Nanobody design against a Bacillaceae FAS1-like dehydratase domain-containing protein

Target sequence: MIDKKWIGAKTDWIPITVTSKQIEQFCQTIDEKNPLYLDKHAAKKAGYEDILLPPTYPILFWQRLKIPWLIGDFTMIQSEQSFSYKQTLIANKRYHCQIDLKKLRTRGKQQFIVHRLSIVDKDKLAATSDTTMVLRYTEE

Starting nanobody, numbered sequentially along the chain: QVQLQESGGGLVQPGGSLRLSCAASGSLLRLFNFGWYRQPPGKQREWVATIEVFGDTEYADSVKGRFAISRDNAKNTVYLQMNDLKPEDTAVYYCNAYFMGVHSWGQGTQVTVSS

Modelled complex:
């Protein structure tokens, strides 16, 4: 089980740049066809420097982060996410992201956990995503 | 919740080949990274290979050029093709799924490389 001493812990900041090809592959996976994610001319006509990341794309940033407190034999039995954008994320732009452990509650063999993913453009907050997880631990 | 079931292990002679399969069930499987780990006798579990959401692969140095990981999203199945097997490849091989900081594991399949 995750120790409550980890509450408030943060990962390292890591650089993230999402290529147009990665966005295209994501759109194919979720059957998204909006030209703002797929056609640079459409995005530029709408006033953006490049194609956009789909609003749910940041869920994949988790794959690139090392999260030292998420250890042990558990199953994620429930998750919920919210997203808050201060600017639209675009392809080929360098961002940085970090996850911090906001809340942790233990109830029997379950832990209720809130993580925040933060995405910055240099020193300006671009977006956040809060993820609530319910983890069930196996009997020992 | 993701469930993983490995198959395809067995006894093989040095220089031989095996293909491991991992059947996955659960939600959002197309967004997961998958991998293979192995635990040699009397040693800690070690990473072997990863296939990312969109197909990019990475390998441990000890298996590069001999092993190939692949995924079939239509069948929700991950494969490990193991060629030119050596006695040091003897281990229990575990399928791994990774999503949003959470690892899920199968029960493992035994691979034994012996003369």
């Amino acid at each position: 089980m995750i120790d409550k001493k980890w509450i408030g812990a943060k990962t390292d900041w890591i650089p993230i740049t999402v290529t147009s090809k990665q966005i295209e592959q994501f759109c194919q996976t979720i059957d998204e066809k909006n030209p703002l994610y797929l056609d640079k001319h459409a995005a530029k006509k709408a006033g953006y420097e490049d194609i956009l990341l789909p609003p749910t794309y940041p869920i994949l940033f988790w794959q690139r982060l090392k999260i030292p407190w998420l250890i042990g034999d558990f199953t994620m039995i429930q998750s919920e996410q919210s997203f808050s954008y201060k600017q639209t994320l675009i392809a080929n732009k360098r961002y940085h992201c970090q996850i911090d452990l906001k809340k942790l509650r233990t109830r029997g063999k379950q832990q209720f956990i809130v993580h925040r993913l933060s995405i910055v453009d240099k020193d300006k907050l671009a977006a956040t995503s809060d993820t609530t997880m319910v983890l069930r631990y196996t009997e020992e | 919740q993701v469930q993983l079931q490995e198959s395809g292990g067995g006894l093989v002679q040095p220089g031989g080949s095996l293909r491991l399969s991992c059947a996955a069930s659960g939600s959002l499987l197309r967004l997961f990274n998958f991998g293979w780990y192995r635990q040699p006798p009397g040693k800690q579990r070690e990473w072997v290979a990863t296939i990312e959401v969109f197909g990019d692969t990475e390998y441990a140095d000890s298996v590069k050029g001999r092993f190939a990981i692949s995924r079939d999203n239509a069948k929700n199945t991950v494969y490990l093709q193991m060629n030119d097997l050596k006695p040091e490849d003897t281990a229990v091989y575990y399928c791994n799924a990774y999503f949003m900081g959470v690892h899920s594991w199968g029960q493992g399949t035994q691979v034994t490389v012996s003369s």

All structures and binding effects here were computed rather than measured, and may be mistaken.

Trial 1. The swaps p.Tyr98Leu and p.Met100Leu both fell in the binder's CDR3. Tyr98 had hydrogen-bonded to the target's Gln63 and the backbone of Trp62 and Leu65, while Met100 lay against target Ile59, Trp62, Gln81, Thr131 and Met133. The modelled interface improved, and this variant became the incumbent. Leu98 merely rested on Gln63, and Leu100 met Ile59, Trp62 and Met76. Leucine may have suited that largely hydrophobic patch well enough to offset the lost hydrogen bonds, though neither swap was tested alone.

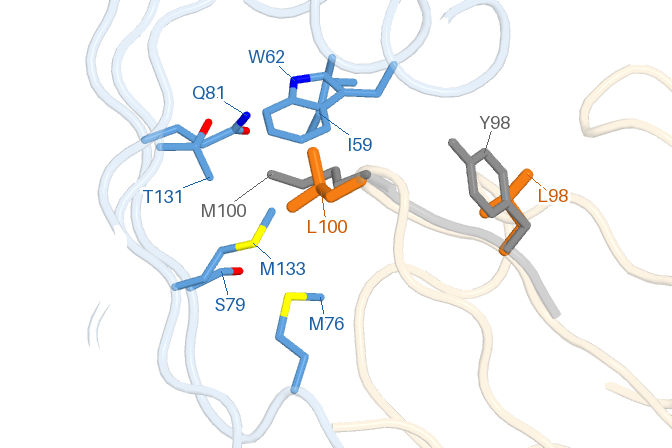
The p.Tyr98Leu and p.Met100Leu swaps near target Ile59, Trp62 and Met76, with old side chains gray, new ones orange and target residues blue. The close-ups each come from a single predicted structure, whose polar contacts are dashed; the text goes by what most predictions agree on, which may be fewer bonds.

Trial 2. Next came p.Phe54Leu in CDR2 and p.Gly101Asn in CDR3. Phe54 had contacted the target's helical Gln25, Phe26 and Leu60; Gly101 only grazed target Trp62, Ile67 and Leu70. The calculation favored the pair, and both were kept. Leu54 added target Gln22, while Asn101 supplied hydrogen bonds to the Trp62 and Leu65 backbone, as Tyr98 once had. Binder Arg30 and Val53 gained hydrogen bonds to target Thr29, and binder Asn33 replaced Leu31 in bonding to target Gln63. The benefit may have come from this broader reseating.

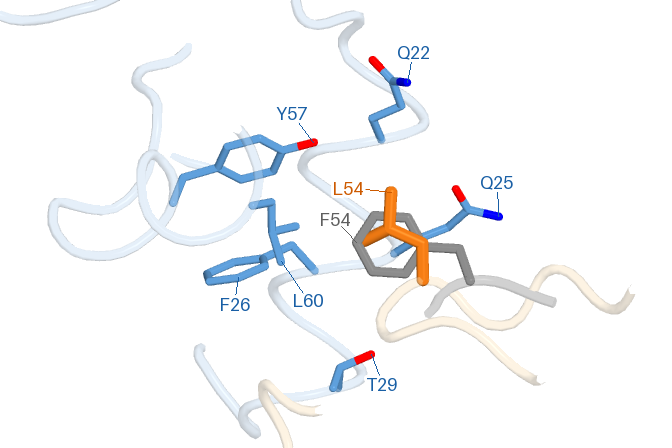
The p.Phe54Leu swap beside target Gln22, Gln25, Phe26 and Leu60.

Trial 3. The swap p.Arg30Asn changed a CDR1 residue hydrogen-bonded to the backbone of target Thr29, and p.Leu100Asp changed one now lying against target Trp62, Met76, Gln81 and Met133. The predicted loss was large, so the incumbent stayed. No reliable binding arrangement emerged. Burying a carboxylate among tryptophan and methionines would probably be costly, although the shorter residue 30 may also have contributed.

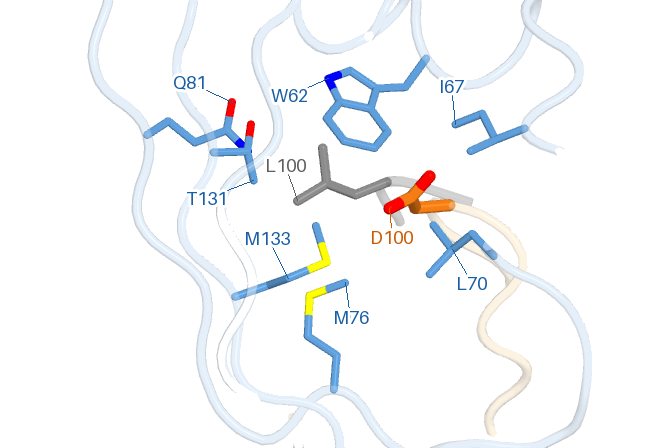
The p.Leu100Asp swap among target Trp62, Met76, Gln81 and Met133.

Trial 4. Here p.Arg30Lys altered the same contact with target Thr29, and p.Asn101Pro replaced the residue bonded to the target's Trp62 and Leu65 backbone. By the model, this variant was far less likely to bind, and it was dropped. It could not be placed confidently on the target. Lysine preserves the charge, whereas proline has no hydrogen-bond donor and restricts the backbone, so a distorted CDR3 seemed the likelier cause.

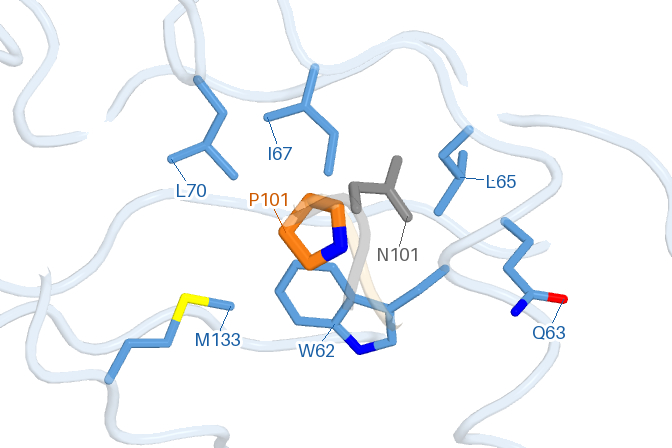
The p.Asn101Pro swap near target Trp62, Leu65 and Ile67.

Trial 5. In CDR3, p.Leu100Tyr was paired with p.Val102Thr. Leu100 had sat against target Trp62 and its neighbours, and Val102 against target Leu70, Phe74, Met76 and Met133. The combination was computed to be strongly unfavorable and was discarded. With no dependable pose, the explanation was tentative: both swaps brought hydroxyls to a greasy surface, and tyrosine added bulk.

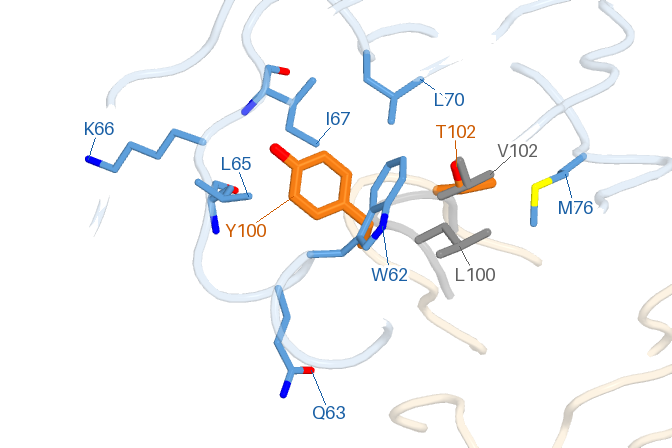
The p.Leu100Tyr and p.Val102Thr variant laid onto the earlier design's pose, near target Trp62, Leu70 and Met76.

Trial 6. The swaps were p.Val53Thr and p.Val102Tyr. Val53, in CDR2, had touched target Leu60 and made a backbone hydrogen bond to Thr29; Val102 occupied the patch around target Phe74. The calculation heavily disfavored the variant, leaving the incumbent in place. Again the complex was too uncertain to read. Threonine may have been too polar beside Leu60, or tyrosine too large for a valine's space.

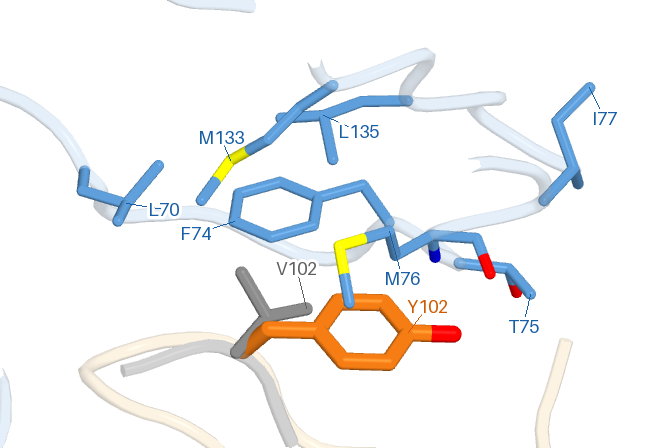
The p.Val102Tyr swap laid onto the earlier design's pose, near target Leu70, Phe74, Met76 and Met133.

Trial 7. This time p.Arg30Lys accompanied p.Asn101Gly, changing the side chains bonded to the target backbone at Thr29 and at Trp62 and Leu65. The prediction was essentially unchanged, and the incumbent was retained. Both new residues only brushed the target. Binder Val53 lost its bond to Thr29, while framework Gln1 gained one to target Arg136. The hydrogen bonds of Arg30 and Asn101 thus appeared dispensable. Since trial 4 differed only at position 101, its loss could be traced to proline.

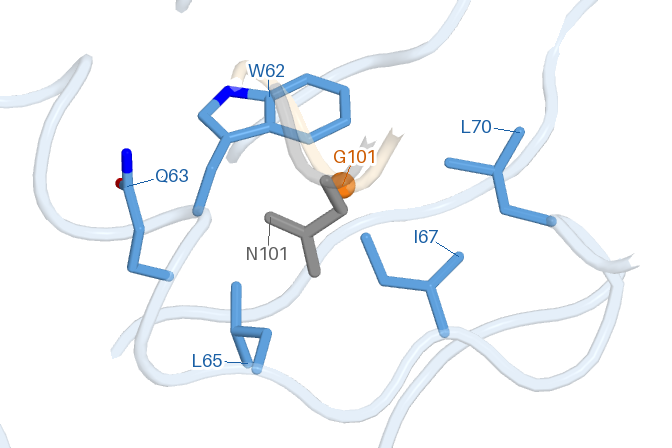
The p.Asn101Gly swap near target Trp62, Leu65, Ile67 and Leu70.

Trial 8. The swap p.Leu28Asn changed a CDR1 residue with no persistent target contact, and p.Phe99Tyr changed a CDR3 ring lying on target Ile59 and Met76. A predicted gain followed, making this the new incumbent. Asn28 remained clear of the target, and Tyr99 kept only Met76. The contacts did not explain the gain, though more polar side chains might have suited partly exposed positions.

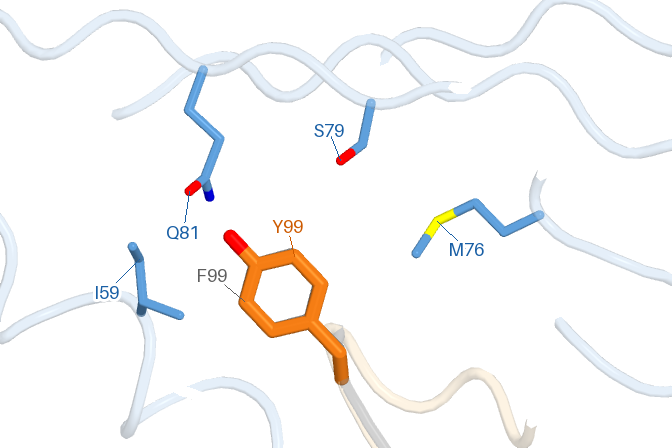
The p.Phe99Tyr swap near target Ile59, Met76, Ser79 and Gln81.

Trial 9. With p.Val53Pro and p.Leu100Trp, the changes reached the valine on target Thr29 and Leu60 and the leucine on target Trp62, Met76 and Met133. The variant was much less likely to bind, by the model, and was set aside. No convincing pose was found. Proline could have disturbed the CDR2 backbone, and tryptophan may have overfilled a site that accommodated leucine or methionine.

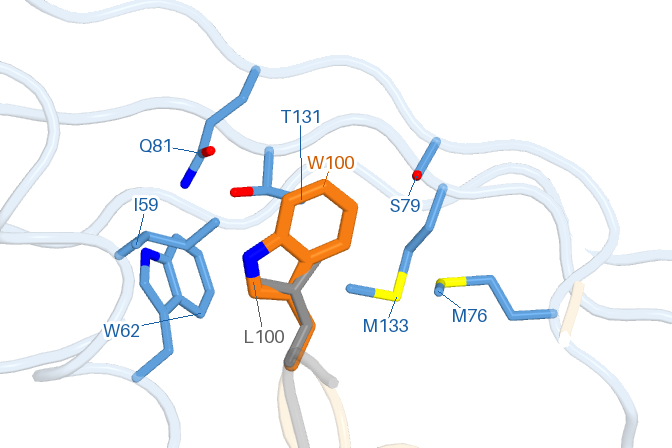
The p.Leu100Trp swap among target Ile59, Trp62, Met76 and Met133.

Trial 10. The next pair was p.Arg30Tyr and p.Leu98His. Arg30 still bonded to target Thr29, while Leu98 no longer had a lasting target contact. The modelled interface deteriorated sharply, and neither swap was kept. Tyr30 lay on target Thr29 and Ile30 without the hydrogen bond, and His98 skimmed target Gln63. Trial 7 had tolerated losing that bond, so ring bulk at 30 or an altered CDR3 conformation seemed more plausible causes.

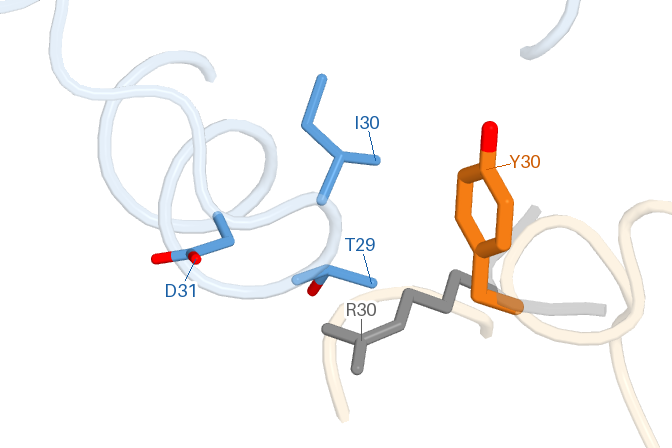
The p.Arg30Tyr swap beside target Thr29, Ile30 and Asp31.

Trial 11. The swaps p.Val53Leu and p.Val102Phe enlarged the valines contacting target Leu60 and the Phe74 patch, respectively. They were computed to be highly unfavorable, and the incumbent stood. Leu53 preserved the old contacts, and Phe102 even added target Leu135. However, binder Leu100 lost target Met133, and Asn101 stopped packing against target Trp62 and Ile67. The larger ring may have pushed its CDR3 neighbours off the surface.

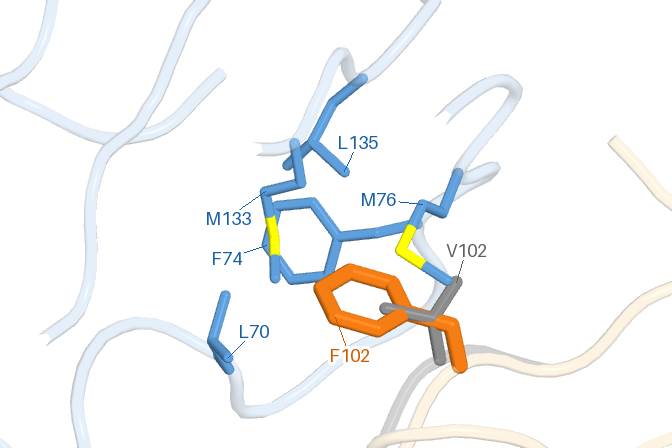
The p.Val102Phe swap among target Leu70, Phe74, Met76, Met133 and Leu135.

Trial 12. In CDR1, p.Leu31Met replaced a residue touching target Phe26, while p.Asn101Val replaced the one bonded to the target's Trp62 and Leu65 backbone. The calculation disfavored this pair, which was not carried forward. Met31 reached target Ile59 and Leu60 as well. Val101 met target Trp62 and Leu70 without hydrogen bonds, and binder Val102 lost Leu70 and Met133. Because glycine had been tolerated at 101, crowding by a branched side chain seemed likelier than the missing bonds.

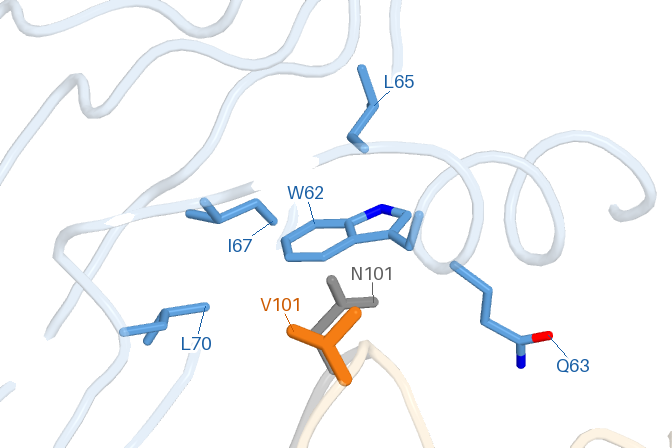
The p.Asn101Val swap near target Trp62, Leu65, Ile67 and Leu70.

Trial 13. The swap p.Leu54Pro was combined with p.His103Tyr in CDR3. Leu54 had covered target Gln22, Gln25, Phe26 and Leu60, while His103 scarcely reached target Phe74. A large predicted loss left the incumbent unchanged. Pro54 gave up Leu60, and a backbone hydrogen bond to target Thr29 appeared at 54 as the one at Val53 vanished, suggesting a shifted CDR2. Tyr103 found no stable partner.

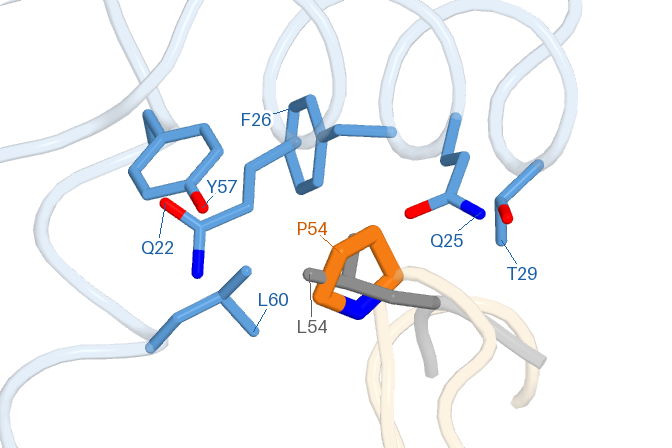
The p.Leu54Pro swap beside target Gln22, Gln25, Phe26, Thr29 and Leu60.

Trial 14. Here p.Asn33Met changed the CDR1 residue hydrogen-bonded to target Gln63, and p.Leu100Tyr revisited the site on target Trp62, Met76 and Met133. The modelled interface deteriorated severely, and the variant was dropped. Met33 touched Gln63 but made no hydrogen bond. Tyr100 exchanged Met76 for target Ile59, Gln81 and Thr131, and binder Val53 lost its bond to Thr29. The ring may have tilted the binder, though the lost Gln63 bond could also have mattered.

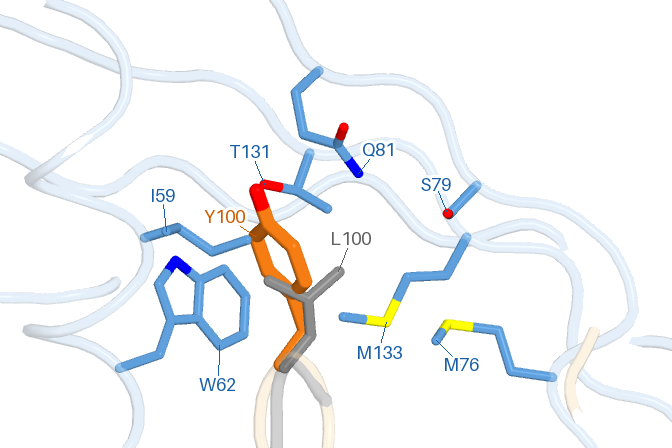
The p.Leu100Tyr swap among target Ile59, Trp62, Gln81, Thr131 and Met133.

Trial 15. The swaps p.Leu54His and p.Leu98Ile replaced the leucine spanning target Gln22, Gln25, Phe26 and Leu60, and the one without a steady contact. The result was a predicted loss, and the incumbent remained. His54 kept only Gln25 and Phe26. Ile98 touched target Gln63, while binder Asn33 lost its hydrogen bond there and Asn101 its packing on target Trp62. A polar ring probably served Leu60 poorly, and isoleucine may have unsettled its neighbours.

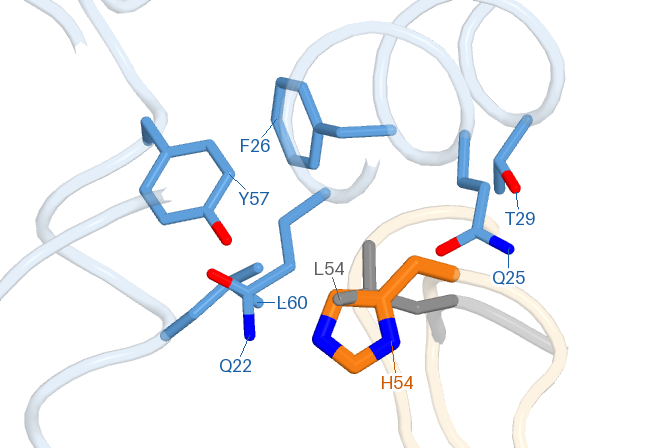
The p.Leu54His swap beside target Gln22, Gln25, Phe26 and Leu60.

The best design came from trial 8 and carried p.Leu28Asn, p.Phe54Leu, p.Tyr98Leu, p.Phe99Tyr, p.Met100Leu and p.Gly101Asn. Its interface was confidently modelled, and it was predicted to be far more likely to bind than the starting nanobody.

Final sequence: QVQLQESGGGLVQPGGSLRLSCAASGSNLRLFNFGWYRQPPGKQREWVATIEVLGDTEYADSVKGRFAISRDNAKNTVYLQMNDLKPEDTAVYYCNALYLNVHSWGQGTQVTVSS

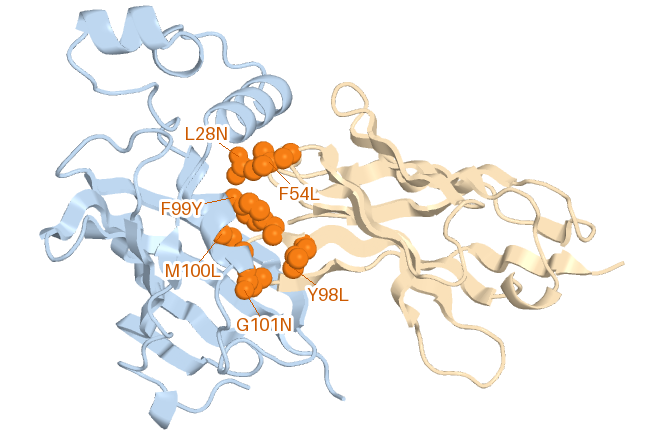
The whole final complex, with the target pale blue, the binder pale orange and side chains that differ from the start as orange spheres.

The predictions favored modest aliphatic side chains at the main contacts. In CDR3, binder Leu100 and Val102 covered target Trp62, Leu70, Phe74, Met76 and Met133, with Tyr99 alongside on Met76. On the target's helices, binder Leu31, Val53 and Leu54 covered the surface around Phe26 and Leu60. Around these, binder Asn33 hydrogen-bonded to target Gln63, Arg30 to the Thr29 backbone and Asn101 to the Trp62 and Leu65 backbone, although lysine at 30 with glycine at 101 did about as well.

The calculations disfavored variants with aromatic or polar residues at binder positions 100 and 102, any tested replacement of Val53, proline or histidine at 54, and proline or valine at 101. Because swaps came in pairs, most of these preferences remained inferences, with proline at 101 the clearest thing to avoid. Overall, the model favored a snug fit that left neighbouring residues seated over larger side chains that reached more of the target.